Client: The target is a bacterial HEPN domain-containing protein, possibly one domain of a longer chain, and the binder is a nanobody. Both chains are numbered sequentially from their first residue.
Target sequence: MKHDAAVGNALVLYRLESAGEKLTAAKDLLENKHYKDSVSRSYYAIFTAARALLATRQLDSSKHSGVISLFNQHFVKNGFICKDASKWLERAKLYREQADYGDFYIVSREEAEAQIKSATQFIEEVEKAIEKTK
Starting nanobody: QVQLQESGGGLVQAGGSLRLSCAASGRTSSIVTMGWFRQAPGTEREFVAAITTSLASTYYADSVKGRFTISIDKAKNTVYLQMNSLKPEDTAVYYCAALVQLAENVFYAYWGQGTQVTVSS

Computed backbone of the complex, before any changes:
Amino acid sequence: MKHDAAVGNALVLYRLESAGEKLTAAKDLLENKHYKDSVSRSYYAIFTAARALLATRQLDSSKHSGVISLFNQHFVKNGFICKDASKWLERAKLYREQADYGDFYIVSREEAEAQIKSATQFIEEVEKAIEKTK
Amino acid sequence: QVQLQESGGGLVQAGGSLRLSCAASGRTSSIVTMGWFRQAPGTEREFVAAITTSLASTYYADSVKGRFTISIDKAKNTVYLQMNSLKPEDTAVYYCAALVQLAENVFYAYWGQGTQVTVSS
């Protein structure tokens, strides 16, 4: 068995902590001029925070696209979380995909900084949304 | 396998305090979160508090925030719940739980047998 509703709060907490750790890693990579890796960490910070919110309703998917779809369907479309959260998640996915598939794709410092800012805002909005599920 | 043993329950008057302990044994290195849940007669089990094993991040149910404190002794694999300003509505069987990560997205929960807390008015 994966987990039940009774332990969902424990999983939420773990994923929020993990998202924060990934954001810290993104900042460290930025400071060391590893901009492509920084953008990747910002995406995983956002993605992990989205999974924390999904865990409040025992939702999950084994695929990144499934997580994003569930997040938008269950939290964004009904206004439970602001529409900016959907935009931040979708943009982060696009930047990560460009970094993964572009052999010589260069990520600027400005792009990496913008993604850290978006991930910070996303985590803040997820924290507010999780408080509403209590 | 993870085994959880709660202790510290009992009878206490309203306004009093109790400290619950939960010792984990077995394959404890995979535990990512430990927590407390409670169930009163005629109700569903409800979340009380949780703490992560890595950074000791905490999370509390609104009904206990400010009165209960969760803490962890990582060296002993033991989590504590300090319950202050107890109310009759805190009366319940308290269960320790451990969330174990088996793979990136595979989690299992282990439960203790529970310890009774009774708060008299």
């Amino acid at each position: 068995m994966k987990h039940d509703a009774a332990v969902g709060n424990a999983l939420v907490l773990y994923r929020l902590e993990s998202a924060g750790e990934k954001l810290t890693a993104a900042k460290d990579l930025l400071e060391n001029k590893h901009y492509k890796d920084s953008v990747s960490r910002s995406y995983y910070a956002i993605f992990t925070a989205a999974r924390a919110l999904l865990a409040t309703r025992q939702l999950d998917s084994s695929k990144h696209s499934g997580v994003i779809s569930l997040f938008n369907q269950h939290f964004v479309k009904n206004g439970f979380i602001c529409k900016d959260a959907s935009k931040w998640l979708e943009r982060a996915k696009l930047y990560r995909e460009q970094a993964d598939y572009g052999d010589f794709y260069i990520v600027s410092r400005e792009e990496a900084e913008a993604q850290i800012k978006s991930a910070t805002q996303f985590i803040e909005e997820v924290e507010k949304a999780i408080e509403k599920t209590k | 396998q993870v085994q959880l043993q709660e202790s510290g329950g009992g009878l206490v008057q309203a306004g009093g305090s109790l400290r619950l302990s939960c010792a984990a044994s077995g394959r404890t290195s995979s535990i990512v979160t430990m927590g407390w849940f409670r169930q009163a007669p005629g109700t569903e089990r409800e979340f009380v508090a949780a703490i992560t094993t890595s950074l000791a991040s905490t999370y509390y149910a609104d009904s206990v925030k400010g009165r209960f404190t969760i803490s962890i002794d990582k060296a002993k694999n033991t989590v504590y719940l300090q319950m202050n300003s107890l109310k009759p509505e805190d009366t319940a069987v308290y269960y320790c739980a451990a969330l174990v990560q088996l793979a990136e997205n595979v989690f299992y929960a282990y439960w203790g047998q529970g310890t009774q807390v009774t708060v008299s008015s």
How does the starting design sit on the target?

Consultant: It lies mainly across target helix residues running from N9 to E21, with nearby loops at the edges. In CDR1, the binder's V32 rests on the target's Y14 and T33 on A10. In CDR2, T52, L55 and S57 all hydrogen-bond to the target's E17, L55 through its backbone, while Y59 covers N9, L13 and K134. In CDR3, L99 and F107 cover L11, Q101 bonds to Y14, and N105 bonds to R51. Framework residues F37, F47 and W111 add contacts around A6, V7 and N9. Structures and outcomes alike are computed, not measured: each change in binding reflects how a structure prediction model rates that variant's interface. Whether any of these designs really binds is unknown.

Client: The first step is L to V at position 102, in CDR3. L102 has no lasting contact with the target. Relative to the template, would this substitution be expected to raise or lower predicted binding?

Consultant: Raise it, most likely, by a plain margin in the predictions, so V102 joins the template. V102 doesn't touch the target either. The modelled changes are elsewhere: the binder's K65 forms a salt bridge with E131, and N105 adds hydrogen bonds to R15 and D60. The smaller side chain may let the loop settle differently, but the contacts don't show how.

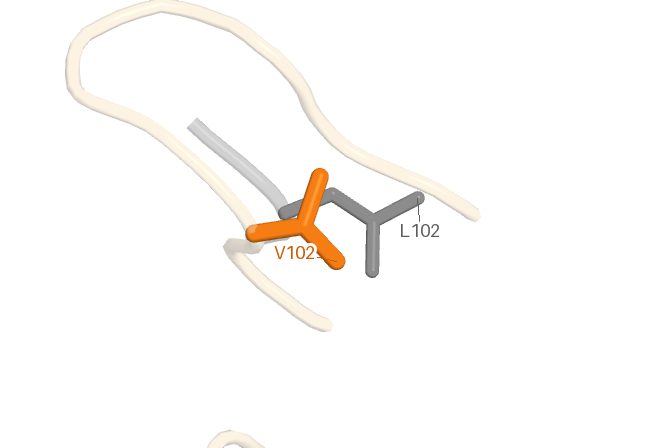
L to V at position 102, with the old side chain in gray and the new one in orange; target residues are blue in these close-ups, but none is close enough to be drawn here. Dashes in these pictures mark polar contacts in a single prediction; a bond that most other predictions lack is treated as absent in the text.

Client: Next, a step with substitutions in CDR1 and CDR2 together: T to Y at position 33, L to H at 55 and Y to L at 59. T33 touches A10 and hydrogen-bonds to its backbone, L55 lies against E17 and E21 with a backbone hydrogen bond to E17, and Y59 covers N9, L13, I130 and K134. Is the triple variant predicted to be a poorer binder than the template?

Consultant: Yes, a far poorer binder by prediction, so the template keeps T33, L55 and Y59. The model no longer places the variant reliably, which leaves no new contacts to read. One possible factor is the bulk of tyrosine where a small threonine sat against A10, but with all the changes made at once, none can be singled out.

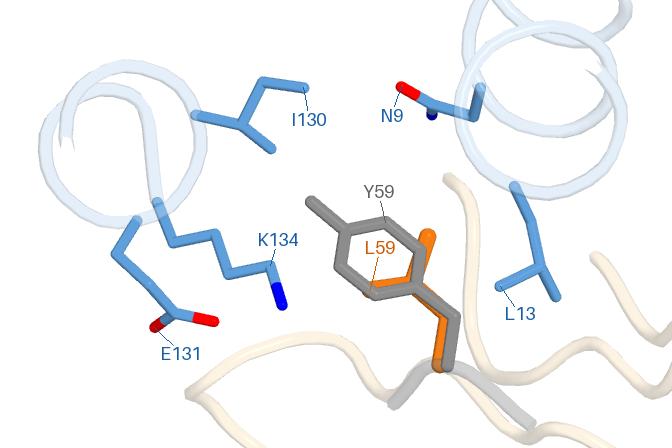
Y to L at position 59, with the target's N9, L13, I130, E131 and K134.

Client: Now S to G at position 57, in CDR2. S57 hydrogen-bonds to the target's E17. Gain, loss or no change in predicted binding?

Consultant: Loss, and a large one in the predictions; S57 stays. The modelled pose is too uncertain to interpret. Glycine has no side chain to offer E17 a hydrogen bond, and that is the likely reason, perhaps along with the extra flexibility it gives the loop.

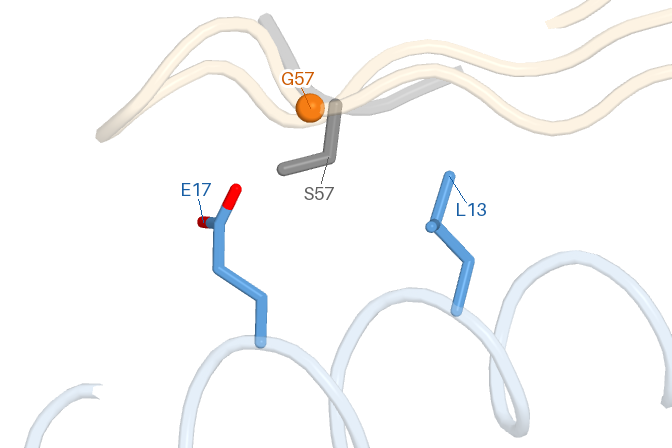
S to G at position 57, with the target's L13 and E17.

Client: Same position, another residue: S to N at position 57. The residue being replaced still bonds to E17. Would predicted binding be expected to rise or fall?

Consultant: Neither; predicted binding would likely stay about unchanged, and the template keeps S57. N57 also hydrogen-bonds to E17, while the backbone bond from L55 to E17 disappears. Asparagine is polar like serine, so it can plausibly do the same job.

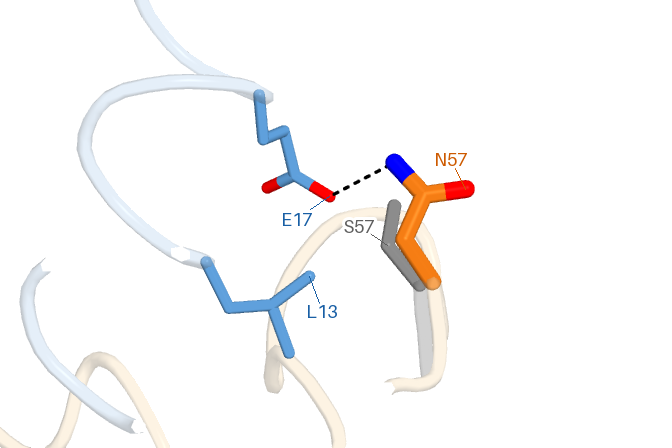
S to N at position 57, with the target's L13 and E17.

Client: In CDR1, V to T at position 32. V32 rests against the target's Y14. Is this variant predicted to be a poorer binder than the template?

Consultant: Yes, much poorer as predicted, and V32 stays. No dependable pose comes out of the model. The two side chains are similar in size, so the likely problem is polarity: threonine brings a hydroxyl to a spot where valine offers the tyrosine ring a purely greasy surface.

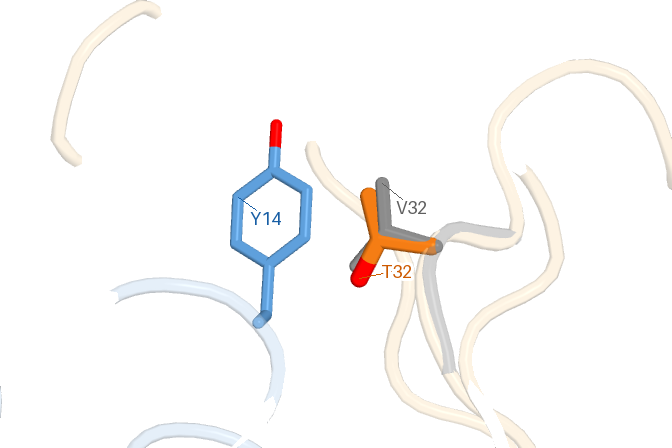
V to T at position 32, laid onto the earlier design's pose, with the target's Y14.

Client: Another combined step: V to Y at position 32, I to T at 51 and N to T at 105. V32 sits on Y14, I51 makes only marginal contact with L13, and N105 bonds to R15, R51 and D60. Gain, loss or no change in predicted binding?

Consultant: Loss, again predicted to be large, and none of the substitutions is kept. The interface can't be modelled with confidence. Tyrosine is much bulkier than valine, which may not suit the space beside Y14, but the changes at 51 and 105 could share the blame.

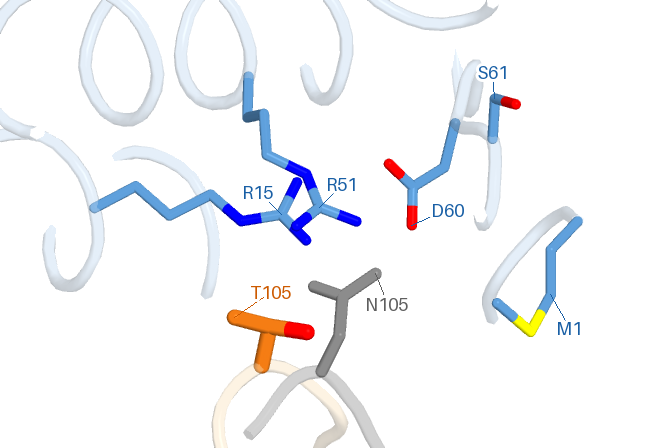
N to T at position 105, laid onto the earlier design's pose, with the target's M1, R15, R51, D60 and S61.

Client: The next step joins T to V at position 33, S to K at 54 and S to N at 57. T33 touches A10 and bonds to its backbone, S54 only grazes E17 and E21, and S57 bonds to E17. Would the set be expected to raise or lower predicted binding relative to the template?

Consultant: Raise it, most likely, by a plain margin in the predictions; V33, K54 and N57 all enter the template. V33 gives up the hydrogen bond but now touches both A10 and Y14. K54 forms a salt bridge with E21, and N57 keeps the bond to E17. Some contacts from F37 and W111 to V7 drop out, as does L55's backbone bond. N57 was about neutral alone, so the gain probably involves V33, K54 or the combination, and the predictions don't separate them. A positive lysine facing an acidic residue is at least a natural match.

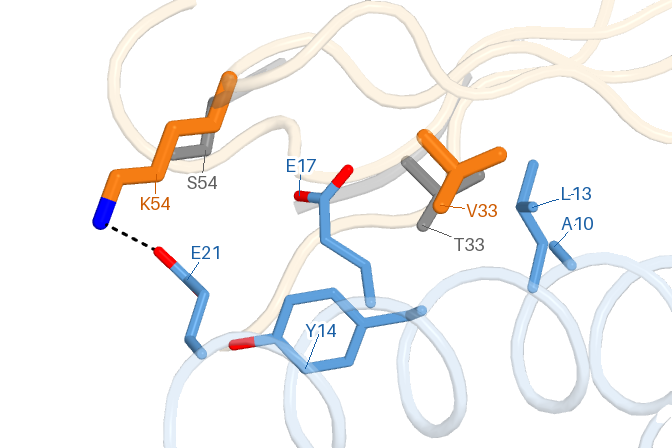
T to V at position 33 and S to K at position 54, with the target's A10, L13, Y14, E17 and E21.

Client: Three CDR2 substitutions follow: T to V at position 52, L to I at 55 and Y to N at 59. T52 touches L13 and E17 and hydrogen-bonds to E17, L55 lies along E17 and E21, and Y59 reaches N9, V12, L13, I130 and K134. Is this variant predicted to be a poorer binder?

Consultant: Yes, far poorer by prediction, and the template is unchanged. The model has no trustworthy pose for it. Valine can't replace threonine's side-chain hydrogen bond to E17, which may contribute, but this step alone can't assign the loss to any one position.

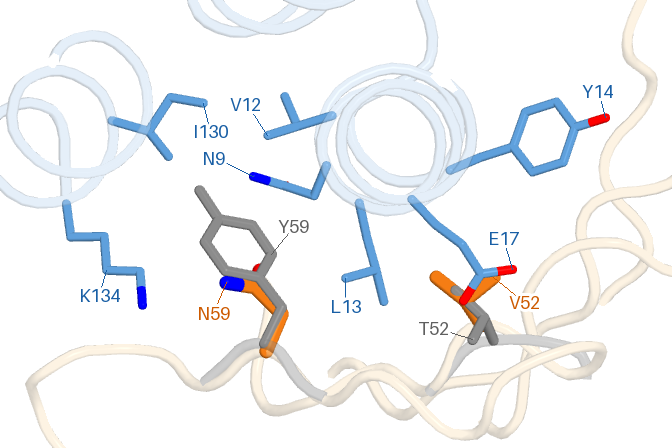
Y to N at position 59 and T to V at position 52, laid onto the earlier design's pose, with the target's N9, V12, L13, Y14, E17, I130 and K134.

Client: Now L to Y at position 55 by itself. L55 lies against E17 and E21. Gain, loss or no change in predicted binding?

Consultant: No change of note is expected, and L55 stays. Y55 keeps both contacts and adds a hydrogen bond to E21. That extra bond doesn't register as a benefit, possibly because K54 already pairs with E21.

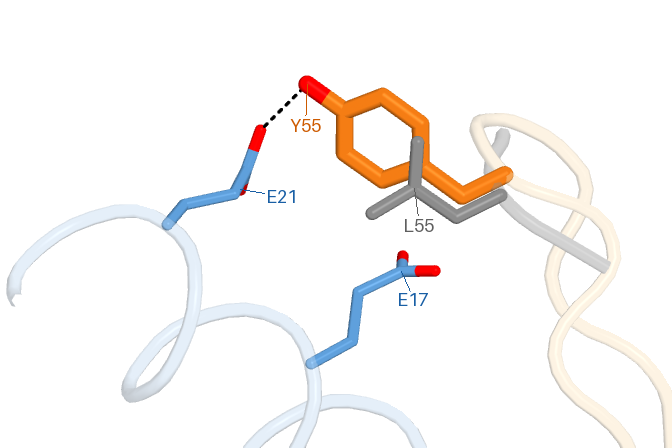
L to Y at position 55, with the target's E17 and E21.

Client: And L to R at the same position, where L55 still touches E17 and E21? Would that be expected to raise or lower predicted binding?

Consultant: Neither; predicted binding would likely stay about the same, so the template keeps L55. R55 covers the same residues and forms a salt bridge with E21. As with tyrosine, K54 may already be meeting most of that glutamate's need for a partner.

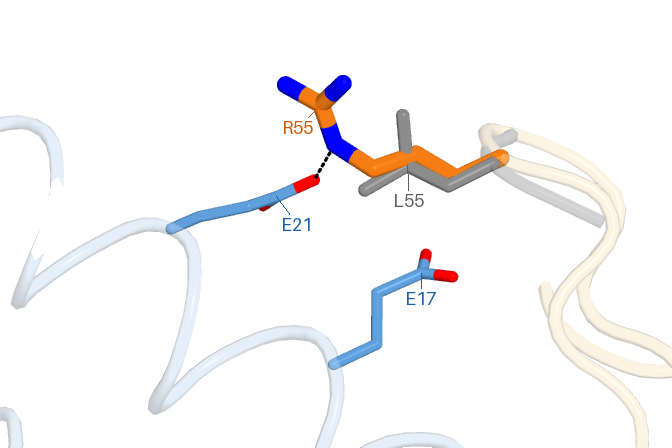
L to R at position 55, with the target's E17 and E21.

Client: A combined step across two loops: A to G at position 50, N to R at 57 and N to L at 105. A50 makes slight contact with L13, N57 bonds to E17, and N105 bonds to R51 and lies against it. Is the result predicted to be a poorer binder than the template?

Consultant: Yes, a much poorer one by prediction; nothing is carried forward. G50 still grazes L13. R57 spreads over L13, L16 and E17 and forms a salt bridge with E127, and L55 regains its backbone bond to E17. L105, however, leaves R51 and sits against S62. Leucine can't hydrogen-bond through its side chain, a plausible cost, though the step doesn't isolate it. The new salt bridge evidently doesn't rescue the set.

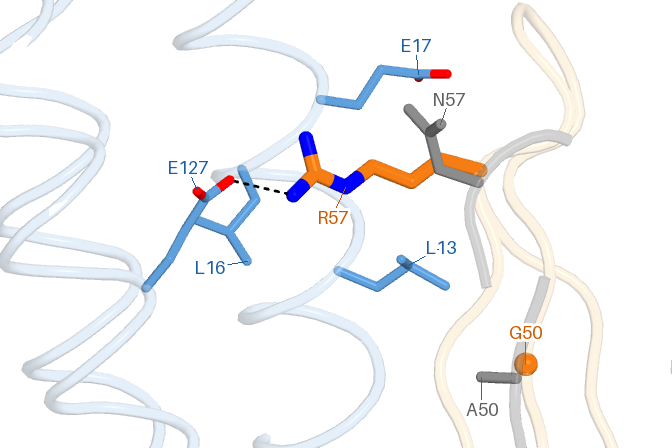
N to R at position 57 and A to G at position 50, with the target's L13, L16, E17 and E127.

Client: Back to the end of CDR2, with Y to D at position 59. Y59 covers N9, V12, L13, I130 and K134. Gain, loss or no change in predicted binding?

Consultant: Gain, a plain one in the predictions, and D59 joins the template. It touches less of the target, keeping L13, but forms a salt bridge with K134. F37 and W111 also regain contact with V7. The likely reason is charge: a compact acid beside a lysine seems to make up for the lost aromatic surface.

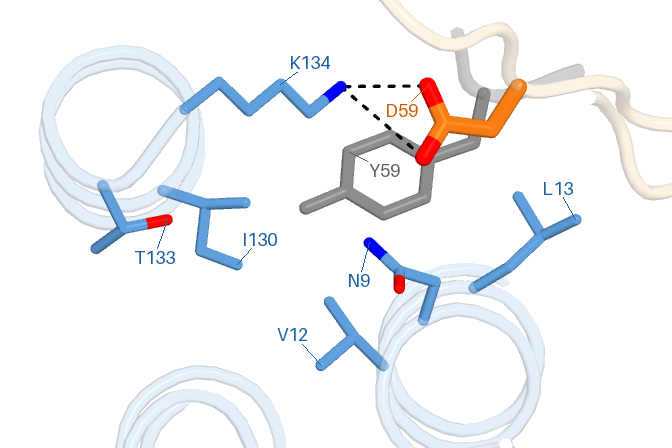
Y to D at position 59, with the target's N9, V12, L13, I130, T133 and K134.

Client: I to M at position 51, also in CDR2. I51 only skims the target's L13. Would predicted binding be expected to rise or fall?

Consultant: Neither; the prediction is about level, and I51 stays. M51 makes the same marginal contact with L13. Both side chains are hydrophobic, and so little of either meets the target that a small effect is reasonable.

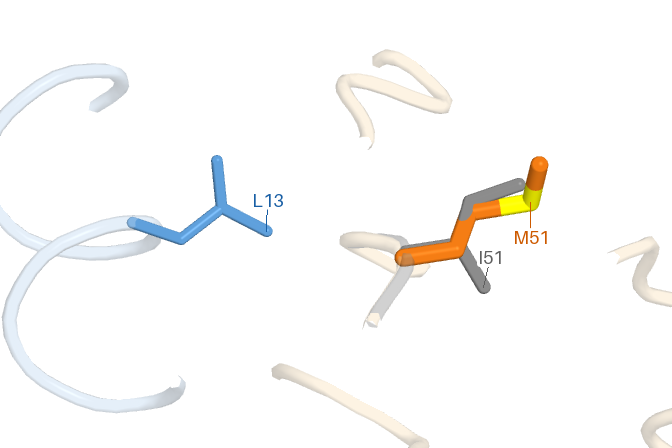
I to M at position 51, with the target's L13.

Client: In CDR3, V to F at position 106. V106 has only a faint contact with M1. Is the variant predicted to be a poorer binder?

Consultant: No, an equivalent binder by prediction, and V106 is retained. F106 has no lasting target contact, and N105 beside it loses its hydrogen bonds to R15 and D60. Since the predicted binding holds, those bonds may count for little.

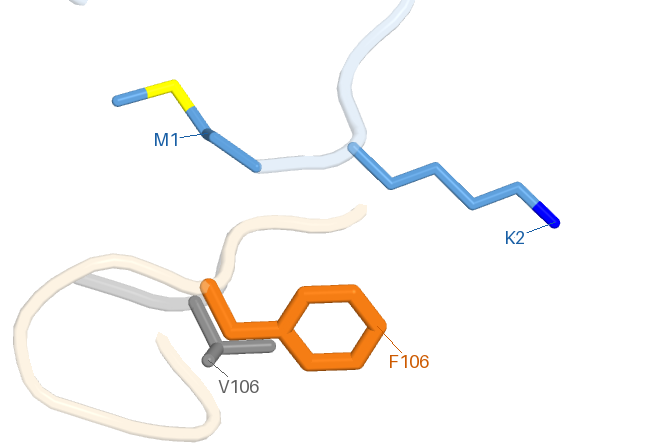
V to F at position 106, with the target's M1 and K2.

Client: Also in CDR3, Q to E at position 101. Q101 lies against Y14 and hydrogen-bonds to it. Gain, loss or no change in predicted binding?

Consultant: No meaningful change is predicted, so Q101 stays. E101 keeps both the contact and the hydrogen bond. The side chains are close in size, and the added negative charge seems to be tolerated here.

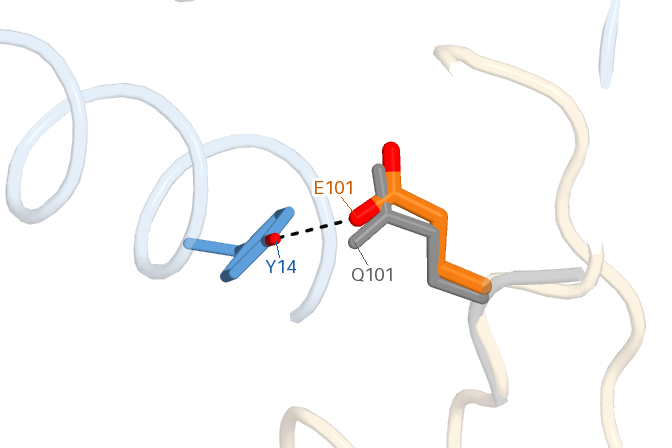
Q to E at position 101, with the target's Y14.

Client: Position 57 again, this time N to Y. N57 hydrogen-bonds to E17. Relative to the template, would this be expected to raise or lower predicted binding?

Consultant: Lower it, most likely, by a plain margin in the predictions; N57 stays. Y57 lies over L13 and E17 but loses the side-chain hydrogen bond. L55's backbone bonds to E17 instead, D59 ends up near the similarly charged E131, and N105 no longer rests on R51. The ring's bulk probably disturbs an arrangement that suits a smaller polar residue.

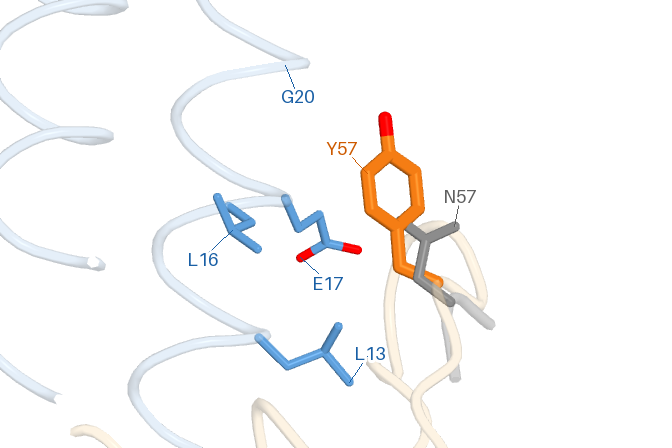
N to Y at position 57, with the target's L13, L16, E17 and G20.

Client: T to I at position 52 alone. T52 touches L13 and E17 and hydrogen-bonds to E17. Is this variant predicted to be a poorer binder than the template?

Consultant: Yes, far poorer as predicted, and T52 stays. I52 still touches L13 and E17, but the hydrogen bond is gone. So are K54's contact and salt bridge with E21, and N105's bond to R15. Isoleucine has no polar group to satisfy E17, which is the likeliest root of the loss.

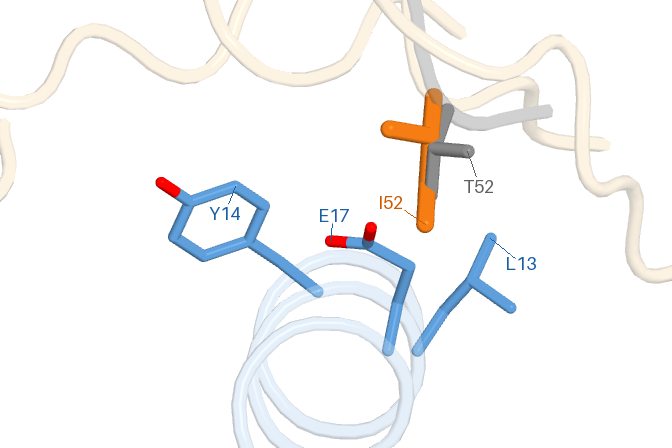
T to I at position 52, with the target's L13, Y14 and E17.

Client: And N to D at position 105, in CDR3? N105 bonds to R15 and D60 and lies against R51. Gain, loss or no change in predicted binding?

Consultant: No real change is expected, and N105 is kept. D105 forms a salt bridge with R51 but gives up the bonds to R15 and D60. The new charge pairing may simply offset what is lost.

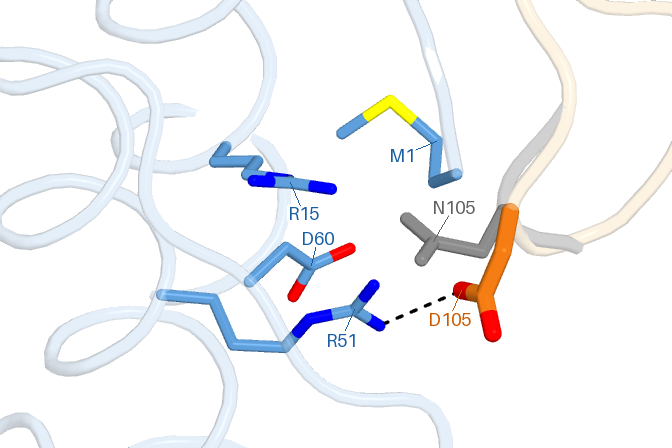
N to D at position 105, with the target's M1, R15, R51 and D60.

Client: Which design comes out best overall?

Consultant: The template as it now stands, predicted to bind far better than the starting design. It carries V33, K54, N57, D59 and V102.
Final nanobody: QVQLQESGGGLVQAGGSLRLSCAASGRTSSIVVMGWFRQAPGTEREFVAAITTKLANTDYADSVKGRFTISIDKAKNTVYLQMNSLKPEDTAVYYCAALVQVAENVFYAYWGQGTQVTVSS

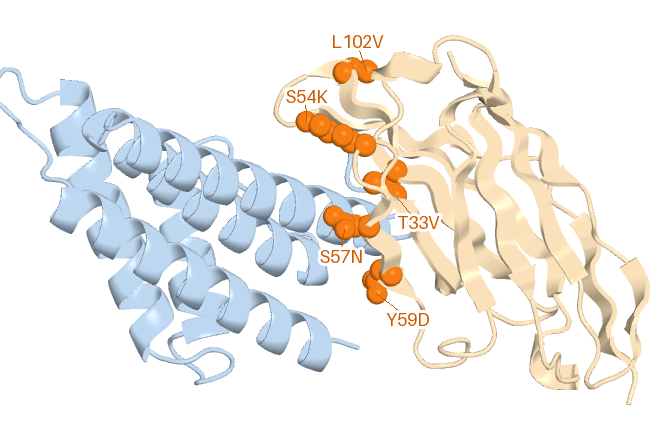
The whole final complex, with the target in pale blue, the binder in pale orange, and the side chains that differ from the start as orange spheres.

Client: What does this target want from a binder?

Consultant: The predictions favor a greasy CDR1 tip against the target's Y14 and a polar, partly charged CDR2 along its acidic helix face. At position 32, keep valine: threonine alone is predicted to be very costly, and tyrosine appears only in a failed combination. Valine at 33 fits beside A10 and Y14, though its own share of the predicted gain is unproven.

E17 is the center of CDR2. Position 52 appears to need threonine's hydrogen bond, since isoleucine keeps the contact and still fares far worse in the predictions. Position 57 favors a small polar side chain: serine and asparagine are predicted to serve about equally, while glycine and tyrosine lose ground, and arginine appears only in a failed set. Lysine at 54 suits E21, with the same doubt about credit as V33. Position 55 is forgiving, with leucine, tyrosine and arginine predicted about equal. At 59, aspartate pairs well with K134, but E131 is nearby, so its placement matters.

In CDR3, position 101 accepts glutamine or glutamate against Y14, and 105 accepts asparagine or aspartate near R51; leucine and threonine at 105 were seen only in losing combinations. Valine at 102 is predicted to help without touching the target, for reasons the contacts leave open. The framework and CDR3 residues around A6, V7 and L11, namely F37, L99, F107, A109 and W111, were never varied, so keeping them is the cautious choice. Above all, the predictions favor keeping the polar partners of E17, and they give little reason to count on an added contact or salt bridge to make up for losing them.